# A minibinder for baseplate assembly protein W, round by round

The starting design is an 87-residue helical minibinder that lays its helices 2 and 4 against a helix of the target, baseplate assembly protein W from Gammaproteobacteria. Every structure and binding outcome here comes from computational prediction, not measurement.

Target sequence: MKTGTNRDTGAAIGGIPYLRQRLYDVINTPLGSLVGRRDFGSRFYELVDRNVDARFHMEAYIRLSDAINNPANGLEDFRLSEMVVEREGPAHFSITIIGSTAEGETVEMDGIIYG

Starting binder sequence: SFTLKDLEEEAEAMGEDITEEQREKYLMRAVKIARSGNASREEIRKALVKVARIVKILKEKGDYELAKRFRKFVKLVAKRYGIKVNQ

The two are predicted to dock like this:
Amino acid sequence: MKTGTNRDTGAAIGGIPYLRQRLYDVINTPLGSLVGRRDFGSRFYELVDRNVDARFHMEAYIRLSDAINNPANGLEDFRLSEMVVEREGPAHFSITIIGSTAEGETVEMDGIIYG
Amino acid sequence: SFTLKDLEEEAEAMGEDITEEQREKYLMRAVKIARSGNASREEIRKALVKVARIVKILKEKGDYELAKRFRKFVKLVAKRYGIKVNQ
Repeated sequence: MKTGTNRDTGAAIGGIPYLRQRLYDVINTPLGSLVGRRDFGSRFYELVDRNVDARFHMEAYIRLSDAINNPANGLEDFRLSEMVVEREGPAHFSITIIGSTAEGETVEMDGIIYG
Repeated sequence: SFTLKDLEEEAEAMGEDITEEQREKYLMRAVKIARSGNASREEIRKALVKVARIVKILKEKGDYELAKRFRKFVKLVAKRYGIKVNQ
């Protein structure tokens, strides 16, 4: 079980709330943008201003799958089952992620906001 | 067991032309099935064969970068649903 610090409050955080925070951070951190952690993050930023068509959804799936499979992101305690990406604005996406934890618990994390 | 090579061979054997409108439809179907988590391996196989056919058509037209992206999608979905992925 992974634990850490809540980004907004400074309180201890673990379990599914911490998994959600980590997914949010990975999705919202452009790969290559962090000094000292160049391999952390995702390529989700590349979807900005793209048309929402089949390729958009395919590219979102690829980018999320790559990010979850990237050991630098520390998401090995999660296995993706389903994902839905909805454009809320030109640089603004709402993401629902469904999967399972290493302990076998099914989780649904809606309202993960890019942007 | 069914492999990525089998998918690609079936896609080659189709011989079917796929229009840009049909491409969008087949890709969207494959995306929906990949997102659901509940699709059978047979449903995934059928959807992935269509996308693999699109990959071959794109290669024939010289659109190698797009073909590579679509093939990566096929590999990721195939692996998730237990279809053996051999280089």

On binder helix 2, E24 hydrogen bonds to the backbone of target A54, close to the like charge of target D53. Binder M28, V31 and A34 follow along target A54, H57, M58 and Y61.

On helix 4, binder F73 sits against target M58, Y61 and I62, with binder L66, F70, L76 and V77 packing to either side. Binder R69 and K72 form salt bridges with target E59 and D66, respectively, and binder R80 hydrogen bonds to target Y61 and the backbone of target L80.

Each round applies mutations to the parent, the best design so far. Mutations always refer to the binder.

## Round 1: L27M/L76I

The L27M/L76I variant's engagement with the target likely fades. In the parent, binder L27 only grazes target A54, while binder L76 rests on target I62 and S65. Both replacements stay hydrophobic, but isoleucine branches next to the backbone and may fit this helical site less well. The variant has no reliable pose to confirm that, and the starting design remains the parent.

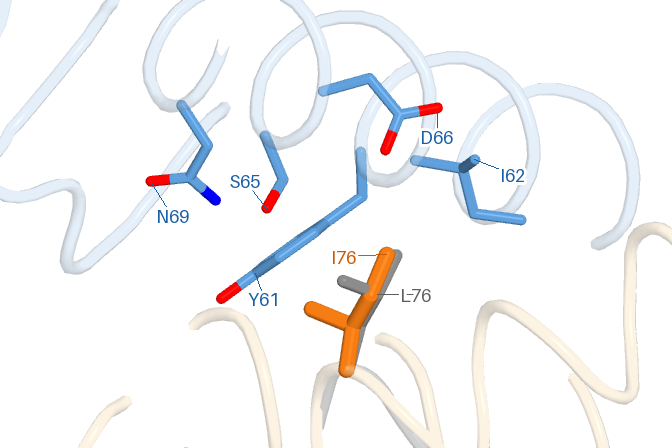
L76I near target I62 and S65, with the old side chain in gray, the new one in orange and target residues in blue. In every panel, a dashed line is a polar contact in that particular model; the discussion ignores those that don't recur across predictions.

## Round 2: N38K/L76E/V77M

With N38K/L76E/V77M, binding drops sharply, per the model. Binder N38 lies in a loop without a lasting target contact, whereas binder L76 and V77 cover target I62, S65 and Y61. Placing a glutamate against the hydrocarbon of target I62 is a plausible cost, though the variant cannot be placed with confidence. The parent stays.

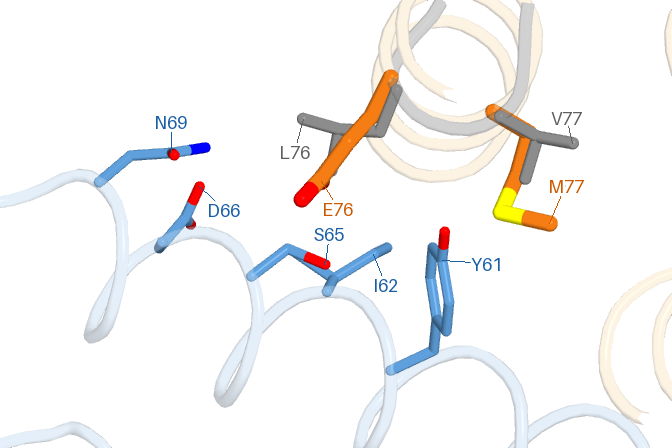
L76E/V77M laid onto the parent's pose, beside target Y61, I62 and S65.

## Round 3: E24W/R69K/F70Y

E24W/R69K/F70Y in the binder is predicted to weaken binding greatly. Tryptophan replaces the glutamate that bonds to the target A54 backbone, and lysine shortens the reach toward target E59. Tyrosine adds a hydroxyl to the ring lying on target R55 and M58, where it may lack a partner. No dependable complex emerges to separate these possibilities, and nothing is kept.

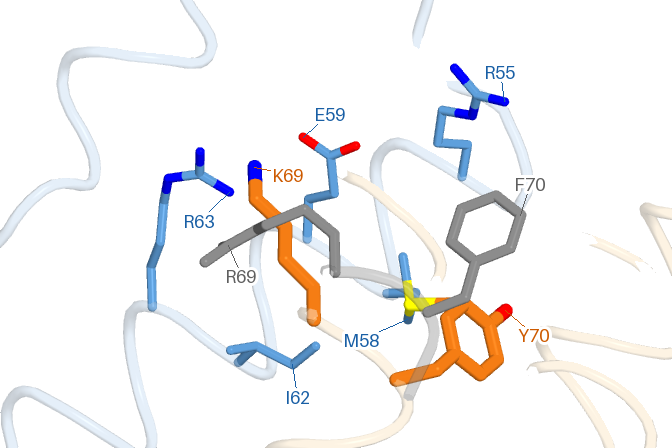
R69K/F70Y beside target R55, M58, E59 and I62.

## Round 4: E24Q/A34I/V77H

The E24Q/A34I/V77H variant is expected to associate far less readily than the parent. Glutamine removes a negative charge near target D53, which looks helpful on paper. However, binder A34 and V77 both touch target Y61, and a bulkier isoleucine and a polar histidine may disturb the fit around that ring. The new contacts are uncertain, and the parent stands.

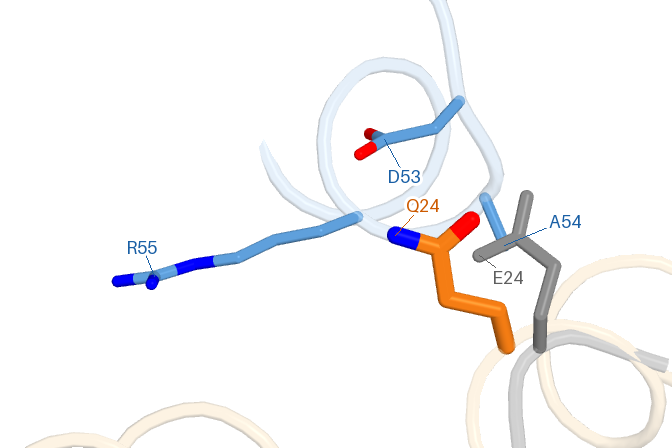
E24Q superimposed on the parent's pose, near target D53, A54 and R55.

## Round 5: M28L/A34V/L76D

Engagement likely falls away steeply for M28L/A34V/L76D. In the parent, binder M28 spans target A54 and H57, and binder A34 meets target Y61. Aspartate at binder position 76 is a natural suspect, being short, unfavorable in helices and charged beside target I62. Without a credible pose, the other mutations cannot be cleared, and all are dropped.

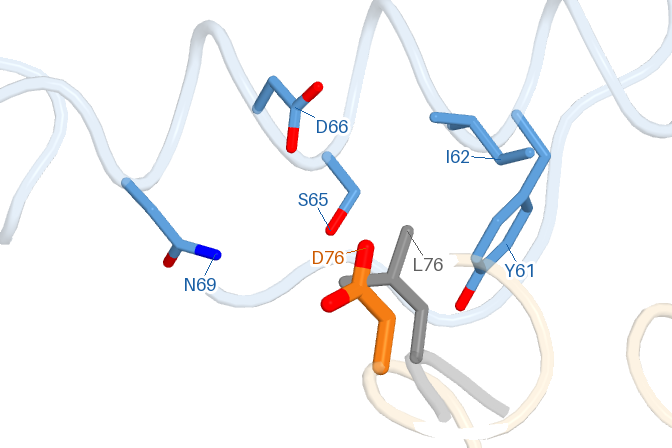
L76D among target Y61, I62, S65 and D66.

## Round 6: M28L/V31F/L76A

The next variant is M28L/V31F/L76A; modelled binding drops heavily. Binder V31 fits against target H57 and M58, where a phenyl ring may be too large, and alanine removes most of the side chain that covers target I62. Crowding at one site and a gap at another could explain the result, although the binding geometry is unresolved. The parent is unchanged.

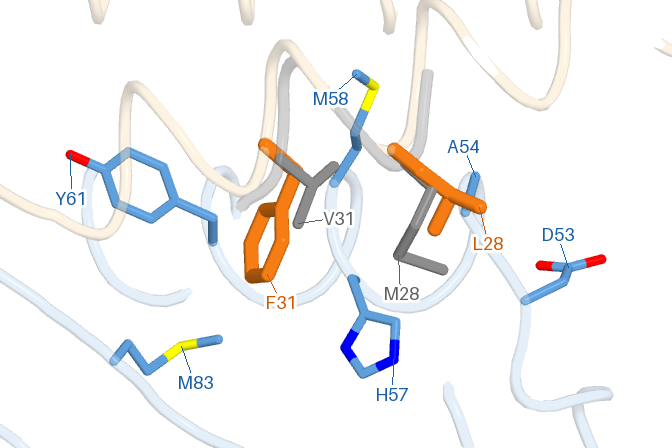
M28L/V31F near target A54, H57 and M58.

## Round 7: V31H/F73D/L76I

V31H/F73D/L76I greatly weakens predicted binding. The parent's F73 occupies the middle of the patch formed by target M58, Y61 and I62. Aspartate replaces that broad nonpolar surface with a small charged group, while histidine adds polarity beside target M58. The hydrophobic center probably suffers, but there is no trustworthy pose to inspect, and the variant is set aside.

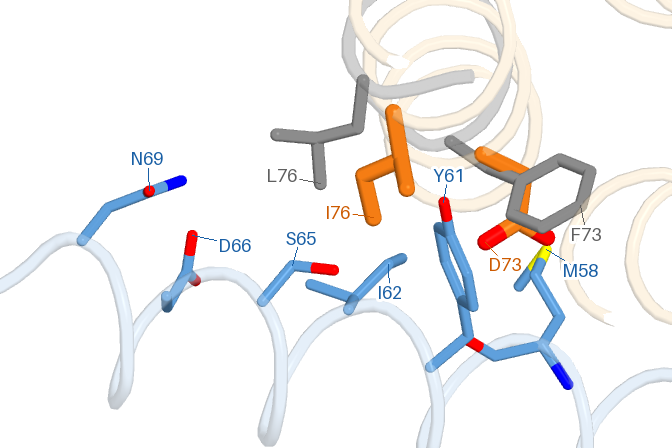
F73D/L76I laid onto the parent's pose, against target M58, Y61, I62 and S65.

## Round 8: R69W/L76V

The R69W/L76V variant is predicted to associate much less readily than the parent. Tryptophan cannot reproduce the salt bridge from binder R69 to target E59, and valine has less reach than leucine toward target I62. Any relief from repulsion by target R63 appears insufficient. The model settles on no clear arrangement, and the starting design continues as parent.

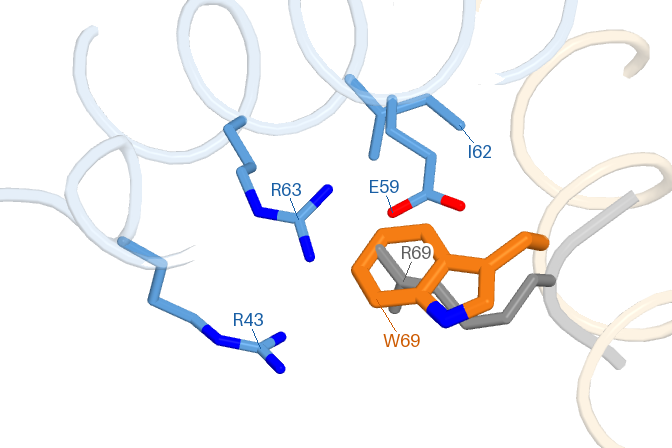
R69W near target E59, I62 and R63.

## Round 9: K68E/R69M/F70L

The K68E/R69M/F70L variant's engagement with the target likely intensifies. Binder M69 gives up the salt bridge to target E59, but avoids the like charge of target R63 and lies across target R55, M58, E59 and I62. Binder L70 keeps target M58 and loses target R55. Binder position 68 has no stable target contact before or after.

Elsewhere, binder F73 leaves target I62 and binder V77 leaves target Y61. The methionine's broad packing may outweigh these losses, or K68E may act through overall charge; the round does not isolate either. This variant becomes the parent.

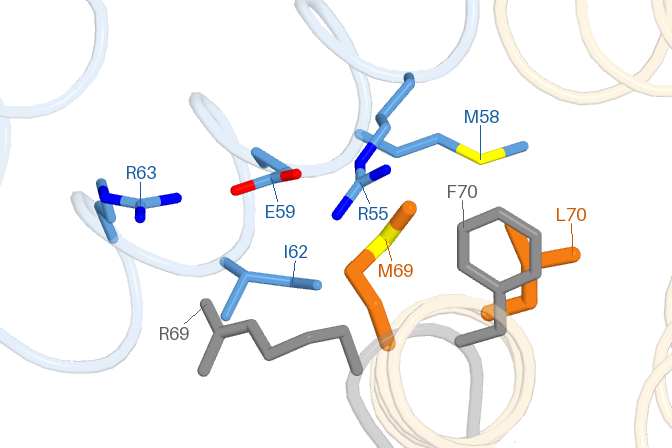
R69M/F70L with target R55, M58, E59, I62 and R63.

## Round 10: N38K/L66E/M69R

With N38K/L66E/M69R, binding rises, per the model. Binder E66 still lies against target R55, as leucine does in the parent, and adds a salt bridge to it. Binder R69 recovers its pairing with target E59, along with its proximity to target R63, and binder K38 brushes target E82. Binder A34 and V77 gain contact with target Y61 and binder F73 with target I62, while binder M28 loses target H57.

Better charge matching around the hydrophobic patch is a reasonable reading of the combined effect. The new parent carries N38K/L66E/K68E/F70L relative to the start.

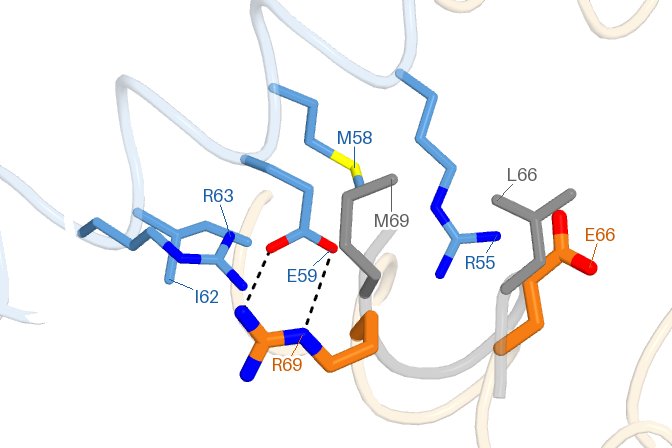
L66E/M69R beside target R55, E59, I62 and R63.

## Round 11: M28Q/V77F/R80I

M28Q/V77F/R80I in the binder weakens computed binding by a wide margin. The parent's R80 hydrogen bonds to target Y61 and the backbone of target S81, which an isoleucine side chain cannot do. Phenylalanine may also crowd target Y61, and glutamine offers target A54 a more polar neighbor. These remain guesses in the absence of a reliable pose, and the parent holds.

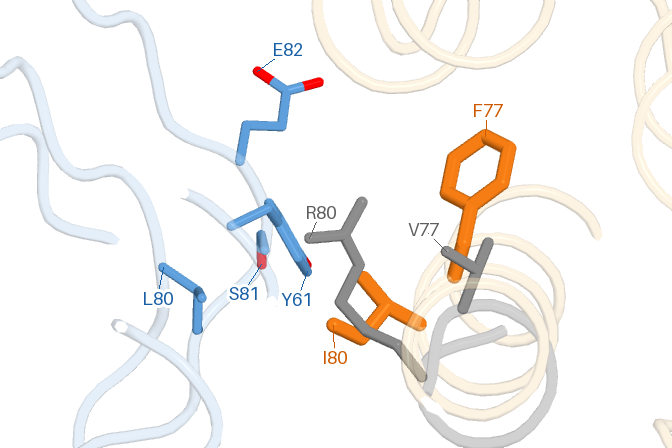
V77F/R80I near target Y61, L80, S81 and E82.

## Round 12: L70F/K72Y

The L70F/K72Y variant is expected to associate more readily than the parent. Restored binder F70 reaches target R55 as well as M58. Binder Y72 keeps the lysine's contact with target I62 and trades the salt bridge to target D66 for a hydrogen bond and packing with that residue. Binder K38 now forms a salt bridge with target E82, and binder M28 regains target H57, although binder E66 and L76 lose packing on target R55 and S65, respectively.

The aromatic rings plausibly cover the target helix more fully, but neither is tested alone. Both mutations pass into the new parent.

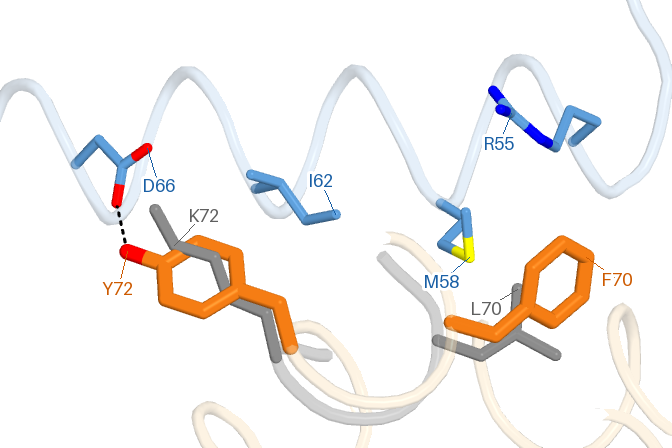
L70F/K72Y against target R55, M58, I62 and D66.

## Round 13: R69M/F70Y/Y72R

The R69M/F70Y/Y72R variant's engagement likely fades severely. It removes the charge paired with target E59 and the ring on target I62 and D66, and yields no convincing complex. Methionine at binder position 69 and a positive residue at 72 both occur in earlier parents. Suspicion therefore falls on F70Y, shared with round 3, though the combination could be responsible. The parent is retained.

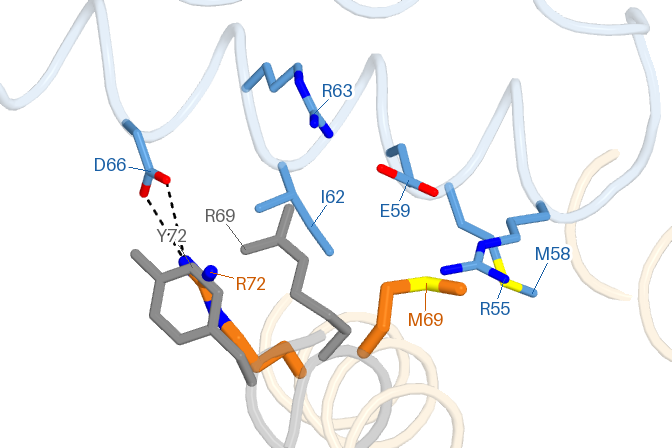
R69M/Y72R near target E59, I62, R63 and D66.

## Round 14: E24P/M28I/A34V

After E24P/M28I/A34V, modelled binding drops steeply. Binder P24 loses the hydrogen bond to target A54 and hardly reaches it. Binder I28 keeps target A54 but not H57, while binder V34 still meets target Y61. Binder V31 also leaves target M58, and binder R35 gives up packing and a backbone hydrogen bond with target M83, touching target V84 instead.

Changes this widespread suggest that helix 2 sits differently, perhaps because proline and branched side chains alter its fit. None is carried forward.

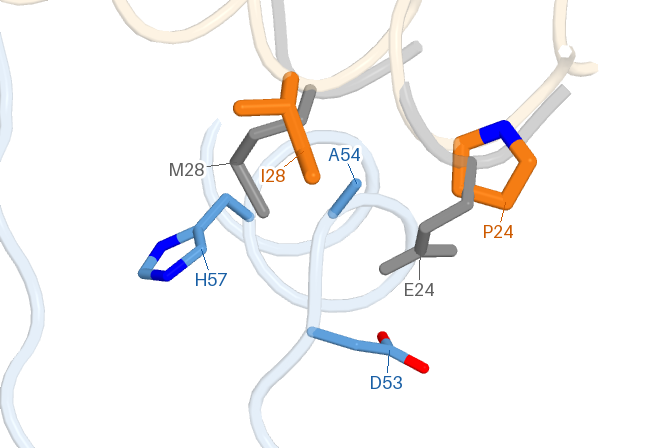
E24P/M28I beside target D53, A54 and H57.

## Round 15: L27V/F70V/F73S

L27V/F70V/F73S is predicted to weaken binding drastically. In the parent, binder L27, F70 and F73 converge on target M58 and together also cover target A54, R55, Y61 and I62. Every replacement is smaller, and serine is polar too, so the center of the interface probably hollows out. The variant's placement is uncertain, and the parent stays.

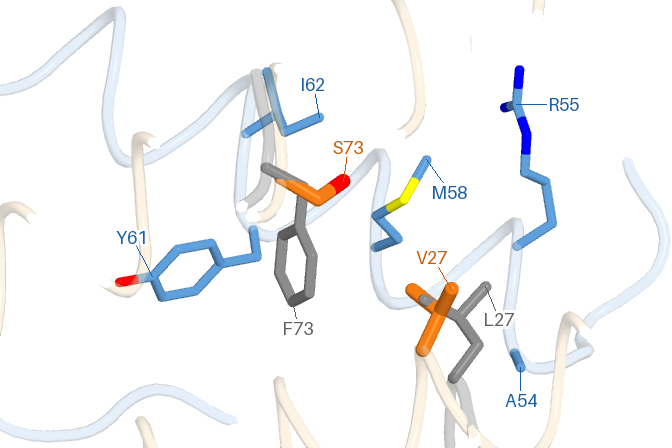
L27V/F73S overlaid on the parent's pose, with target A54, R55, M58, Y61 and I62.

## Round 16: M28K/E66L/R80M

The M28K/E66L/R80M variant associates less readily than the parent in the prediction. Binder L66 touches target R55 without a salt bridge, binder M80 rests on target Y61 and S81 without hydrogen bonds, and binder K28 retains only target A54. The salt bridge from binder K38 to target E82 also disappears. Packing alone seems not to replace these polar interactions, and the variant is not kept.

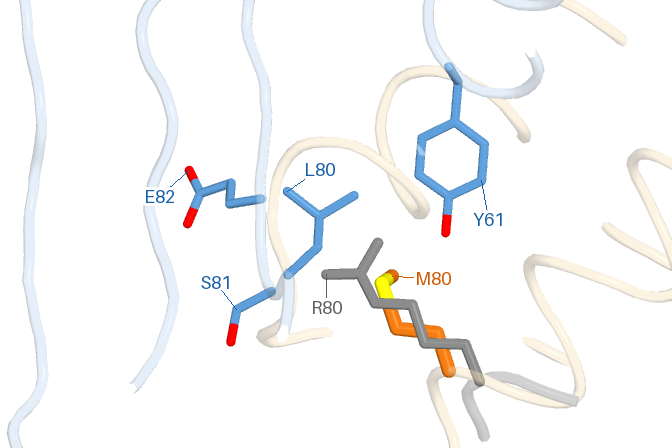
R80M next to target Y61, L80, S81 and E82.

## Round 17: G37T/F70V/Y72G

Engagement likely diminishes greatly for G37T/F70V/Y72G. The mutations strip away the rings covering target R55, M58, I62 and D66, and glycine may loosen helix 4. Threonine could also strain the loop where binder G37 skims target S81 and E82. No well-defined pose distinguishes these effects, and the parent carries on.

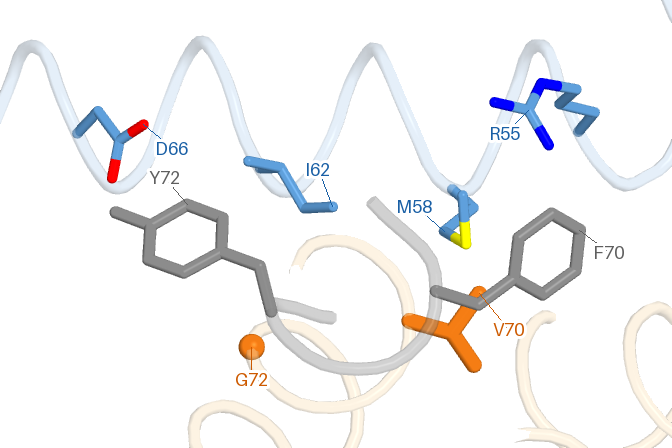
F70V/Y72G with target R55, M58, I62 and D66.

## Round 18: E24Y/F73Y

With E24Y/F73Y, binding falls far, per the model. F73Y adds only a hydroxyl, but among target M58, Y61 and I62 that group may be buried without a partner. E24Y meanwhile replaces the residue bonded to the target A54 backbone. The complex is too uncertain to show which matters more, and both are discarded.

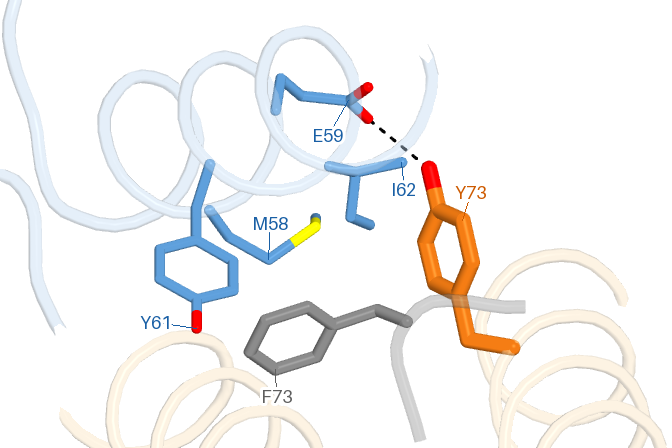
F73Y among target M58, E59, Y61 and I62.

## Round 19: V31S/F70S/R80L

V31S/F70S/R80L in the binder strongly weakens predicted binding. Binder S31 and S70 make only glancing contact around target M58, and binder L80 touches target S81 without arginine's hydrogen bonds. Binder A34 loses target Y61, and binder R35 loses its backbone bond to target M83. The serines appear too small and polar to maintain the central packing, and the parent remains.

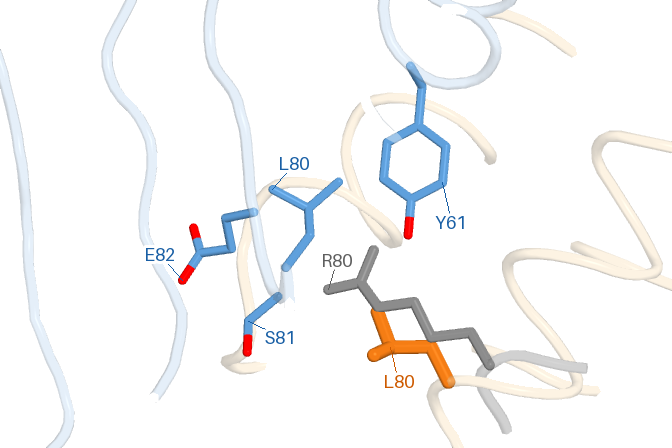
R80L beside target Y61, L80, S81 and E82.

## The final design: N38K/L66E/K68E/K72Y

The best design in the series is the round 12 variant, with a confidently modelled interface and predicted binding far better than the start's. It carries K68E from round 9, N38K/L66E from round 10 and K72Y from round 12. Binder R69 and F70 are back to their starting identities.

Final binder sequence: SFTLKDLEEEAEAMGEDITEEQREKYLMRAVKIARSGKASREEIRKALVKVARIVKILKEKGDYEEAERFRYFVKLVAKRYGIKVNQ

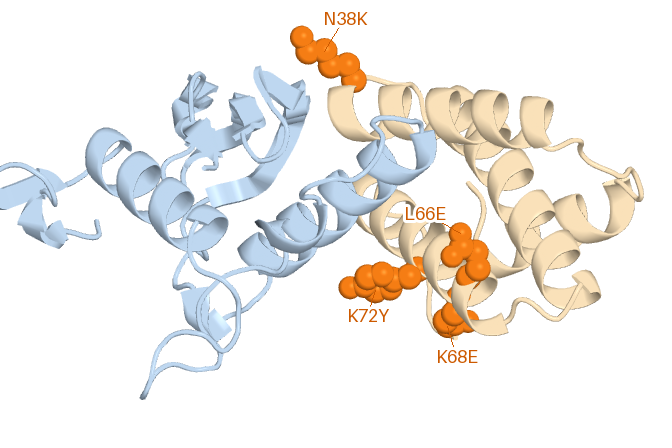
The whole final complex, with the target in pale blue, the binder in pale orange and side chains that differ from the start as orange spheres.

## What this target wants from a binder

The predictions favor close hydrophobic coverage of target A54, M58, Y61 and I62. Binder F70 and F73 supply the center, surrounded by L27, M28, V31, a small A34, L76 and V77. Leucine is workable at binder position 70, while every variant with tyrosine, valine or serine there fares much worse. Every variant that replaces binder L76 also ranks lower.

Around that center, the predictions favor matched polar partners: binder E66 for target R55, binder R69 for target E59 and binder K38 for target E82. Tyrosine at binder position 72 combines packing with a hydrogen bond to target D66. At the edges, binder E24 and R80 and the backbone of binder R35 hydrogen bond to the target's backbone. Binder E68 has no evident interface role.

The predictions disfavor charged or hydroxyl-bearing groups in the hydrophobic center, much smaller side chains around target M58, extra bulk at binder positions 31, 34 and 77, and nonpolar replacements for binder R80. Because every round changes several residues together, these preferences are inferred from combinations and are less certain for any single position.